Target, a Tox-PL domain-containing protein from Paenibacillus: MHEKNPETIPDQNCTLCTIAGLHIPALTPYQVFEQTGYMDGPPHDSEAISAMLVTMKMSDGSYERFATLEEAERAMLQFGDNQKFCVGYASDQDVGHMVAAQKAMGGMYYYDFQNSTHAQLPTSTGYKFYVWPIYS

Starting binder, an 88-residue minibinder: MRTLELKRGDADVEVQFFPRSNRMILFIKTPEGLTVNIYRLRLRGGRAEIERALRFSKGRVVELTEEELRRDPYARLVLRLYRKWLSQ

Structure prediction before any mutation:
């Protein structure tokens, strides 16, 4: 039952949870680990995240970095309706987190696959936001 | 996106090129496992160049140094394909 213990690993790695949840068909975080070998590493390393998304054939690895949530949202809203994204965010004081995002009905909606809840992203100063468009 | 599959030694290589982002991605399967090389490309004075290269293997990403890129067995292929696909 506890080989690899995927629930423990996914609960500690927001990137694995987010990529698994955005994959079509949905995967477990353990399955993403098995395909990429990623288990330990910075959860907000944009180059590693790009490589994982490329490996999972979910993205070409391109991303954009923004200094504010408002700028990130403005960029995501330029995509077509229903577009999905990975969004990572961090600051000097916060190791950060990753969530899924989707454009719907003219707005942005965020879901936290690690904690299984809708998410709200920080508007305070000091955060940087990393946005990867995900293939539909 | 443009794709190509080829064999090179004991490797099965899938190449994907994304012209909008100027990225070429090689999925390199060998008996030892999968390595994914990600090349960011550019034209500089009309000449094709590799701006950066990342190698992802066994969950670790490393950026190739200039010296490692010179020794990279796929770099020449990548530049040749980039020039070919830009002309189409």

The site on the target comprised helical residues Q35, T36, E47, A48, A51, M52, V54 and T55, and loop residues G37, Y38, K57, D60, G61, S62 and Y135. All structures and binding effects here were computational predictions, not measurements. Each design was compared with the template, the best sequence up to that point, beginning with the starting binder.

## Design 1: L34M

The L34M variant's predicted affinity fell sharply. Binder L34, in strand 4, only grazed target T55, and methionine did the same, so the contacts did not explain the loss.

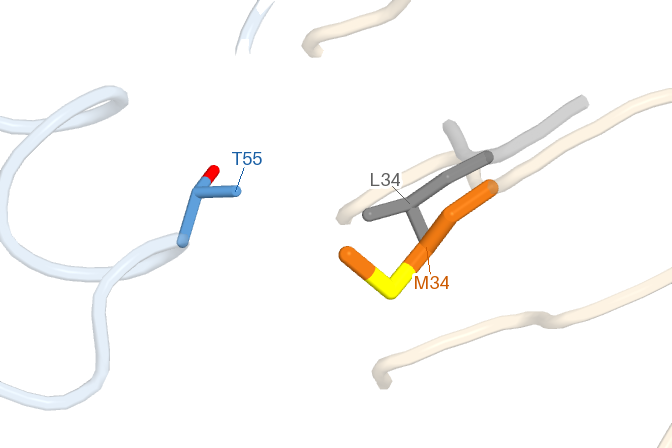
L34M near target T55, with the old side chain in gray, the new one in orange and target residues in blue. In every panel, a dashed line is a polar contact in that particular model; only those that persist from model to model count as bonds in the text.

## Design 2: Q16P

The outcome of Q16P was a large predicted loss of binding. Binder Q16 lightly brushed target K57, whereas proline made no lasting contact. Proline lacks a backbone NH and may have distorted strand 2, which also carried binder E14.

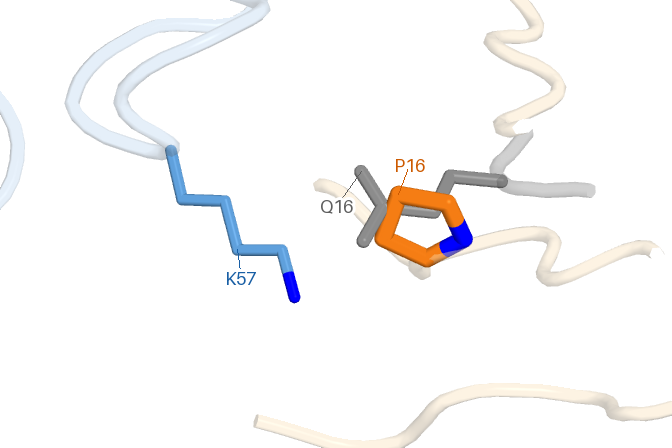
Q16P beside target K57.

## Design 3: R55L

R55L was expected to weaken binding. Neither arginine nor leucine at this strand 5 position engaged the target consistently, leaving no direct explanation for the decline.

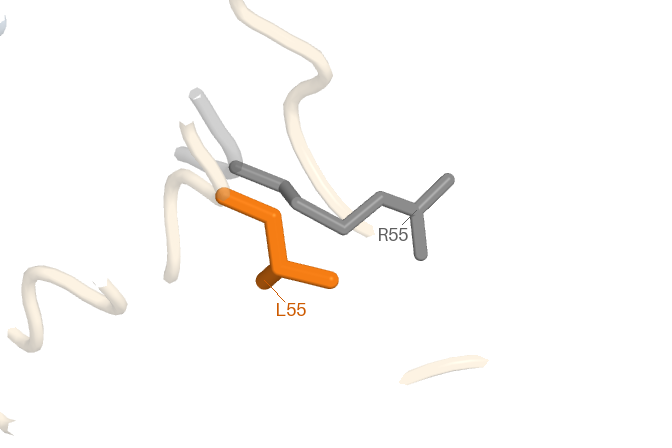
R55L, with no target residue near enough to draw.

## Design 4: R23L

With R23L introduced, binding was predicted to weaken greatly. Binder R23, in strand 3, lay against target D60 and hydrogen-bonded to target S62. The leucine variant could not be placed reliably, perhaps because a short, nonpolar side chain suited this acidic, polar loop poorly.

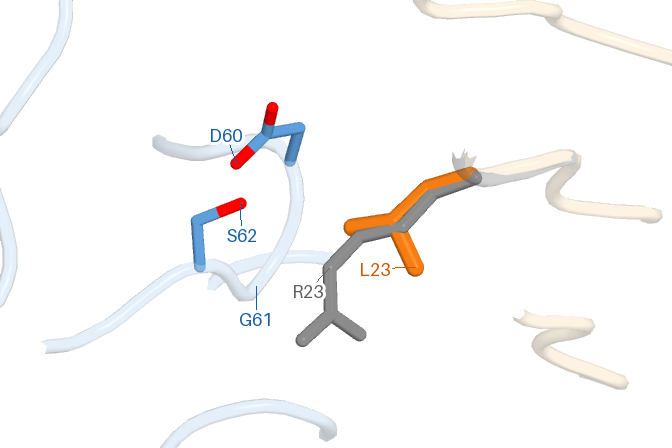
R23L overlaid on the template's pose, with target D60, G61 and S62.

## Design 5: E63D

The E63D variant's computed affinity decreased. The mutation shortened a strand 6 side chain while keeping its charge. Neither residue held a stable contact with the target, so the cause was unclear.

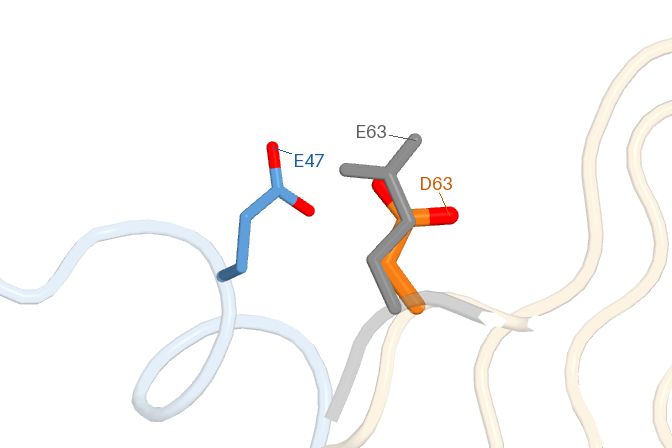
E63D with target E47.

## Design 6: E14Q

E14Q resulted in a major loss of predicted binding. Binder E14, in strand 2, formed a salt bridge with target K57, while the variant's binding mode was uncertain. Glutamine is similar in size but neutral, which suggested that the charge mattered.

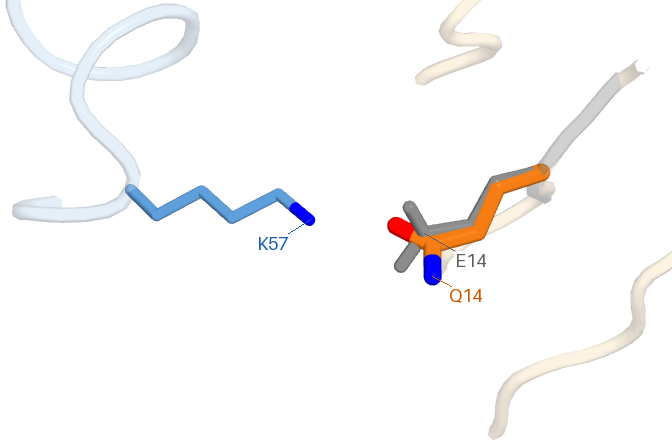
E14Q superimposed on the template's pose, beside target K57.

## Design 7: R23H

R23H was expected to weaken binding severely. Arginine's contacts with target D60 and S62 gave way to an unreliable model of the complex. Histidine can hydrogen-bond, but it is shorter and mostly uncharged, so polarity alone appeared insufficient.

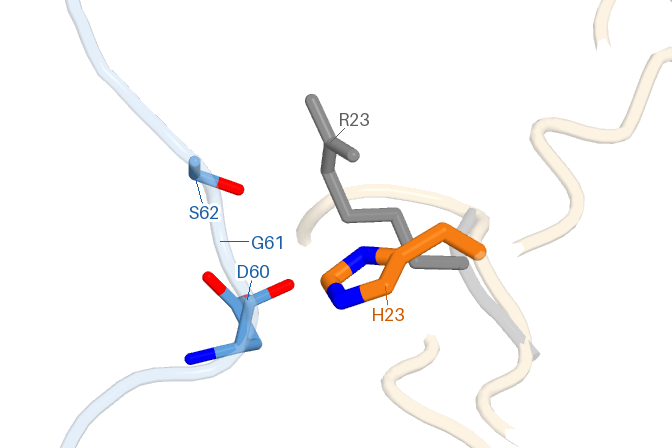
R23H laid over the template's pose, with target D60, G61 and S62.

## Design 8: G59T

When G59T was introduced, modelled binding dropped steeply. Binder G59, in a loop, made a backbone-to-backbone hydrogen bond with target T36, and the variant had no well-defined placement. Branched threonine may have obstructed this close approach or disfavored a loop shape open to glycine.

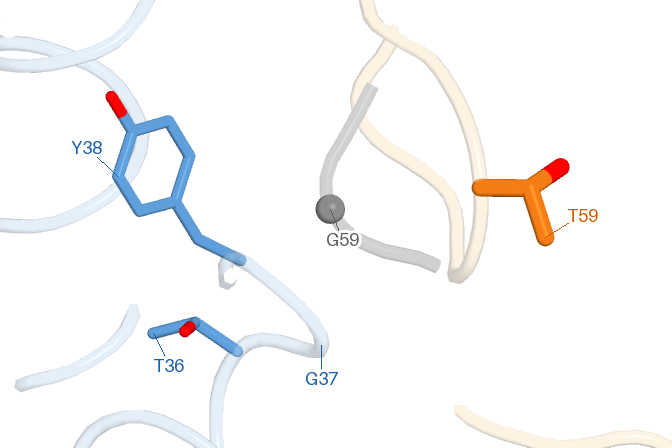
G59T overlaid on the template's pose, with target T36, G37 and Y38.

## Design 9: E14W

The E14W variant's predicted affinity was much lower. Tryptophan could not form glutamate's salt bridge with target K57, and no dependable complex emerged. As with glutamine, the missing negative charge was a likely cause.

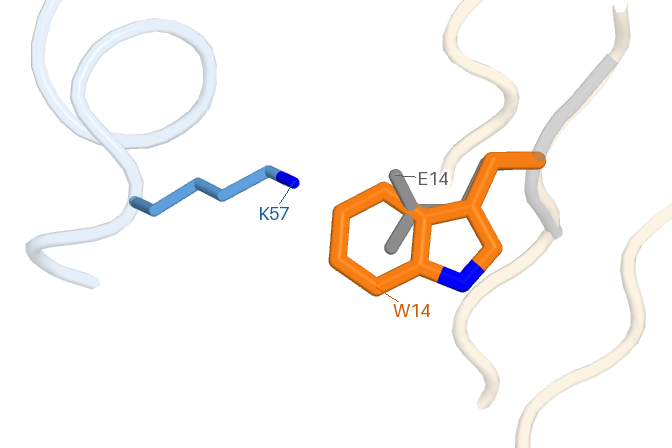
E14W superimposed on the template's pose, beside target K57.

## Design 10: F56R

The outcome of F56R was a large loss of computed binding. Binder F56, in strand 5, rested on target T36, A51, M52 and T55, a largely nonpolar helical surface. The variant's position was unresolved, plausibly because burying a charge there would be costly.

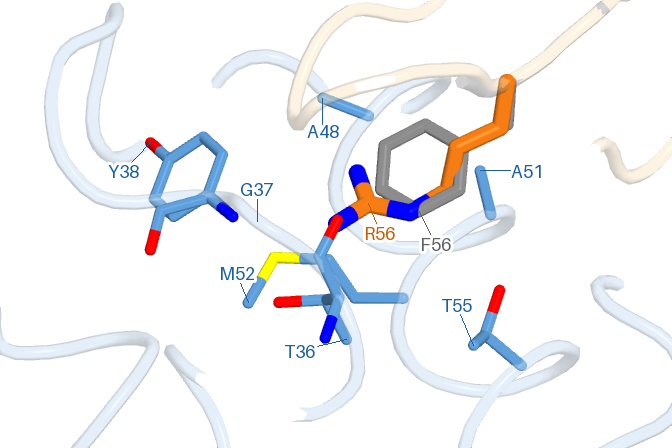
F56R overlaid on the template's pose, with target T36, G37, Y38, A48, A51, M52 and T55.

## Design 11: V61Y

V61Y was expected to weaken binding substantially. Binder V61, in strand 6, fitted against target E47 and A48, whereas the variant found no convincing arrangement. Tyrosine was probably too bulky for the space next to the helix.

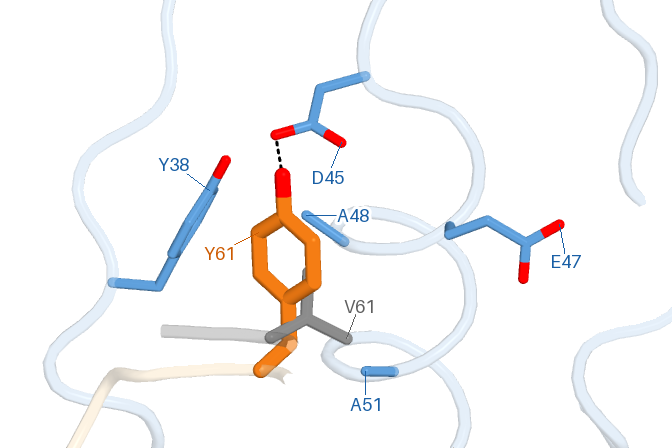
V61Y with target Y38, D45, E47, A48 and A51.

## Design 12: L54Q

With L54Q introduced, binding was predicted to improve. Binder L54, in strand 5, made only marginal contact with target E47, while glutamine hydrogen-bonded to it. An amide donor was presumably a better neighbor for the carboxylate. Elsewhere, binder V61 gained packing against target A51, and binder I25 lost its contact with target D60. This design became the template.

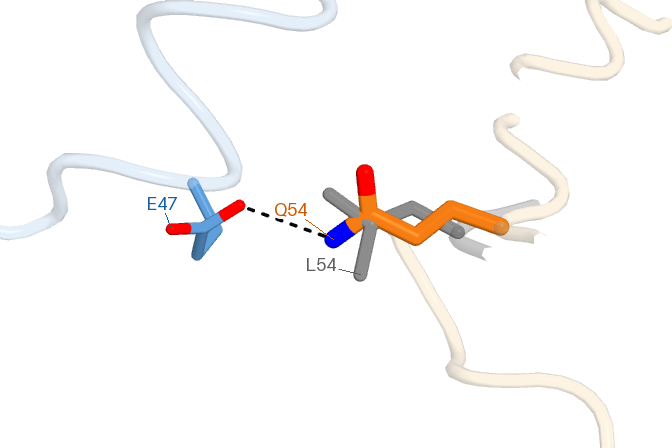
L54Q beside target E47.

## Design 13: R23K

The R23K variant's predicted affinity was maintained. In this template, binder R23 simply lay against target D60, and lysine hydrogen-bonded to that residue's backbone. Unlike leucine and histidine, lysine retained a long, positively charged side chain, which may explain why it was tolerated. The template kept arginine.

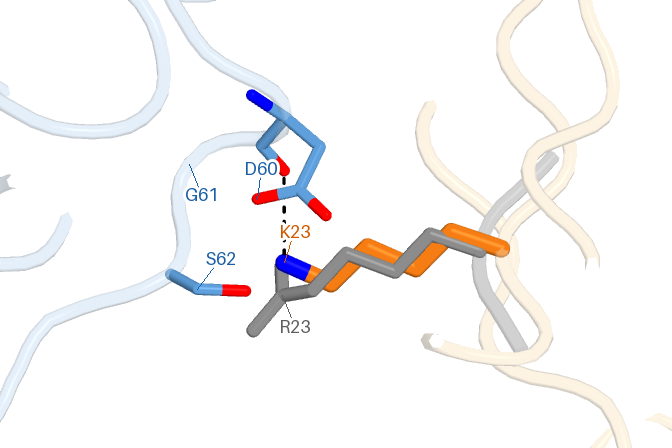
R23K with target D60, G61 and S62.

## Design 14: F56R

F56R, now on the L54Q template, again produced a large predicted loss of binding. Phenylalanine had covered target T36, A51, M52 and T55, and the arginine variant could not be positioned with confidence. The added bond to target E47 apparently could not offset a charge on this patch.

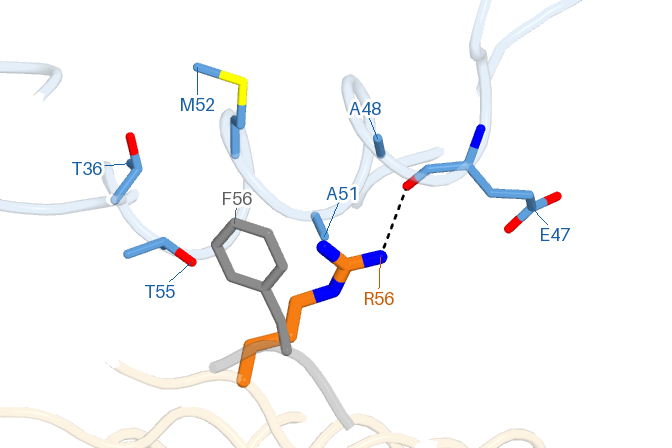
F56R with target T36, E47, A48, A51, M52 and T55.

## Design 15: F18R

F18R was expected to leave binding essentially unchanged. Binder F18, in a loop, contacted target D60 and Y135. Arginine kept this packing and added a hydrogen bond to target Y135, suggesting that the ring was dispensable and the new bond worth little. The mutation was not retained.

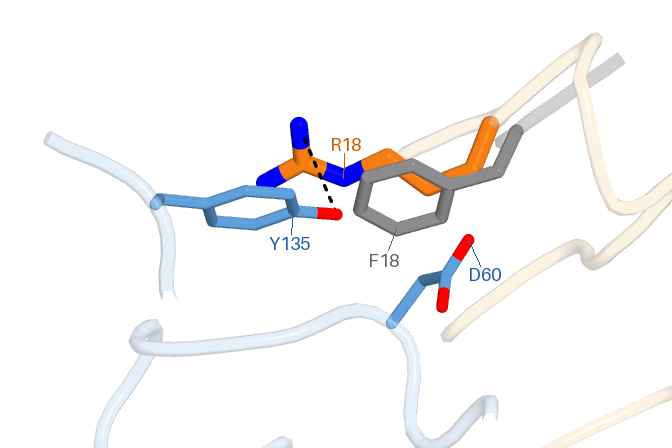
F18R with target D60 and Y135.

## Design 16: R52A

When R52A was introduced, computed binding weakened greatly. Binder R52, in strand 5, formed a salt bridge with target E47, whereas alanine made no persistent contact. Binder I25 regained its packing against target D60, but neither this nor binder Q54 seemed able to replace the charge pair.

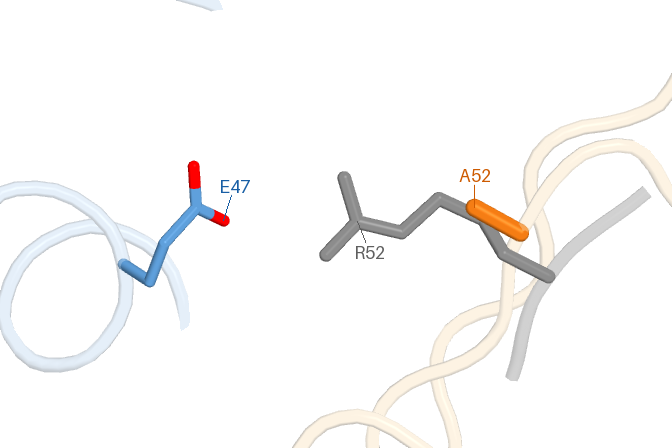
R52A beside target E47.

## Design 17: F18P

The F18P variant's predicted affinity increased. Proline kept phenylalanine's contact with target D60 but not with target Y135, against which binder M1 now settled. Binder R23 also gained packing and a hydrogen bond with target S62. Proline may have stiffened the loop in a shape that helped nearby residues engage. This design became the template.

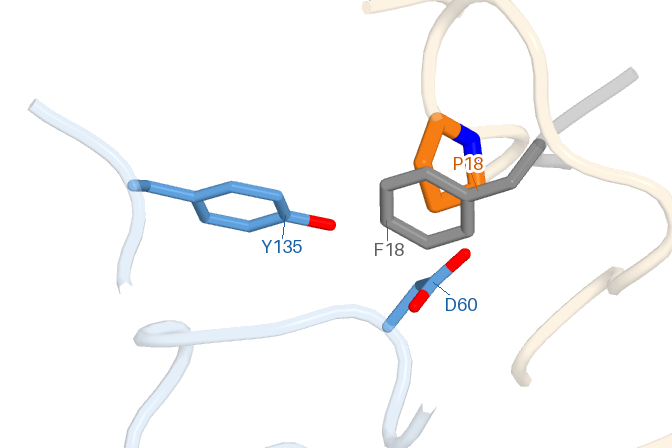
F18P with target D60 and Y135.

## Design 18: R23I

The outcome of R23I was a severe loss of predicted binding. Binder R23 had hydrogen-bonded to the backbone of target D60 and to target S62, against which it also packed. The isoleucine variant gave no trustworthy complex, consistent with a need for length and positive charge here.

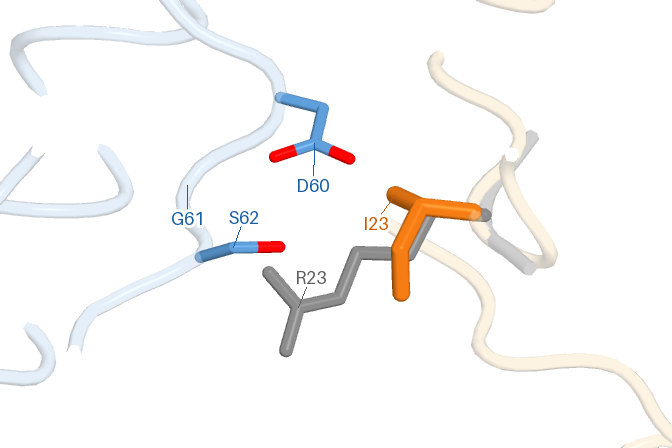
R23I overlaid on the template's pose, with target D60, G61 and S62.

## Best design and target preferences

The best design carried F18P+L54Q: MRTLELKRGDADVEVQFPPRSNRMILFIKTPEGLTVNIYRLRLRGGRAEIERAQRFSKGRVVELTEEELRRDPYARLVLRLYRKWLSQ

Its interface was modelled with confidence, and it was predicted to bind far better than the starting binder.

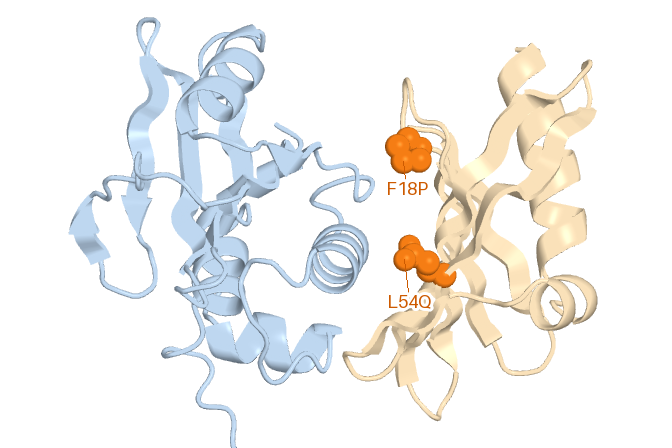
The whole final complex, with the target in pale blue, the binder in pale orange and the side chains changed from the start as orange spheres.

The predictions favored a nonpolar center bordered by complementary charges. Binder F56 covered target T36, A51, M52 and T55, and compact V61 fitted against target E47, A48 and A51. Binder I25, F27, V36 and I38 added packing across target A51, V54 and T55, although none was mutated. Glycine was preferred at binder position 59, where the backbone bonded to target T36.

At the edges, the models favored an acid at binder position 14 for target K57, and arginine at 52 with glutamine at 54 for target E47. The target loop around D60 and S62 was best matched by a long, positive side chain at binder position 23, arginine or lysine, with proline at 18. Binder S21, which was not varied, also hydrogen-bonded to target D60.

The predictions argued against removing either salt bridge, placing a charge at binder position 56, enlarging 59 or 61, shortening and neutralizing 23, or putting proline in the strand at 16. They also favored keeping binder L34, R55 and E63, where the mutations tried lowered predicted binding despite little or no direct contact with the target.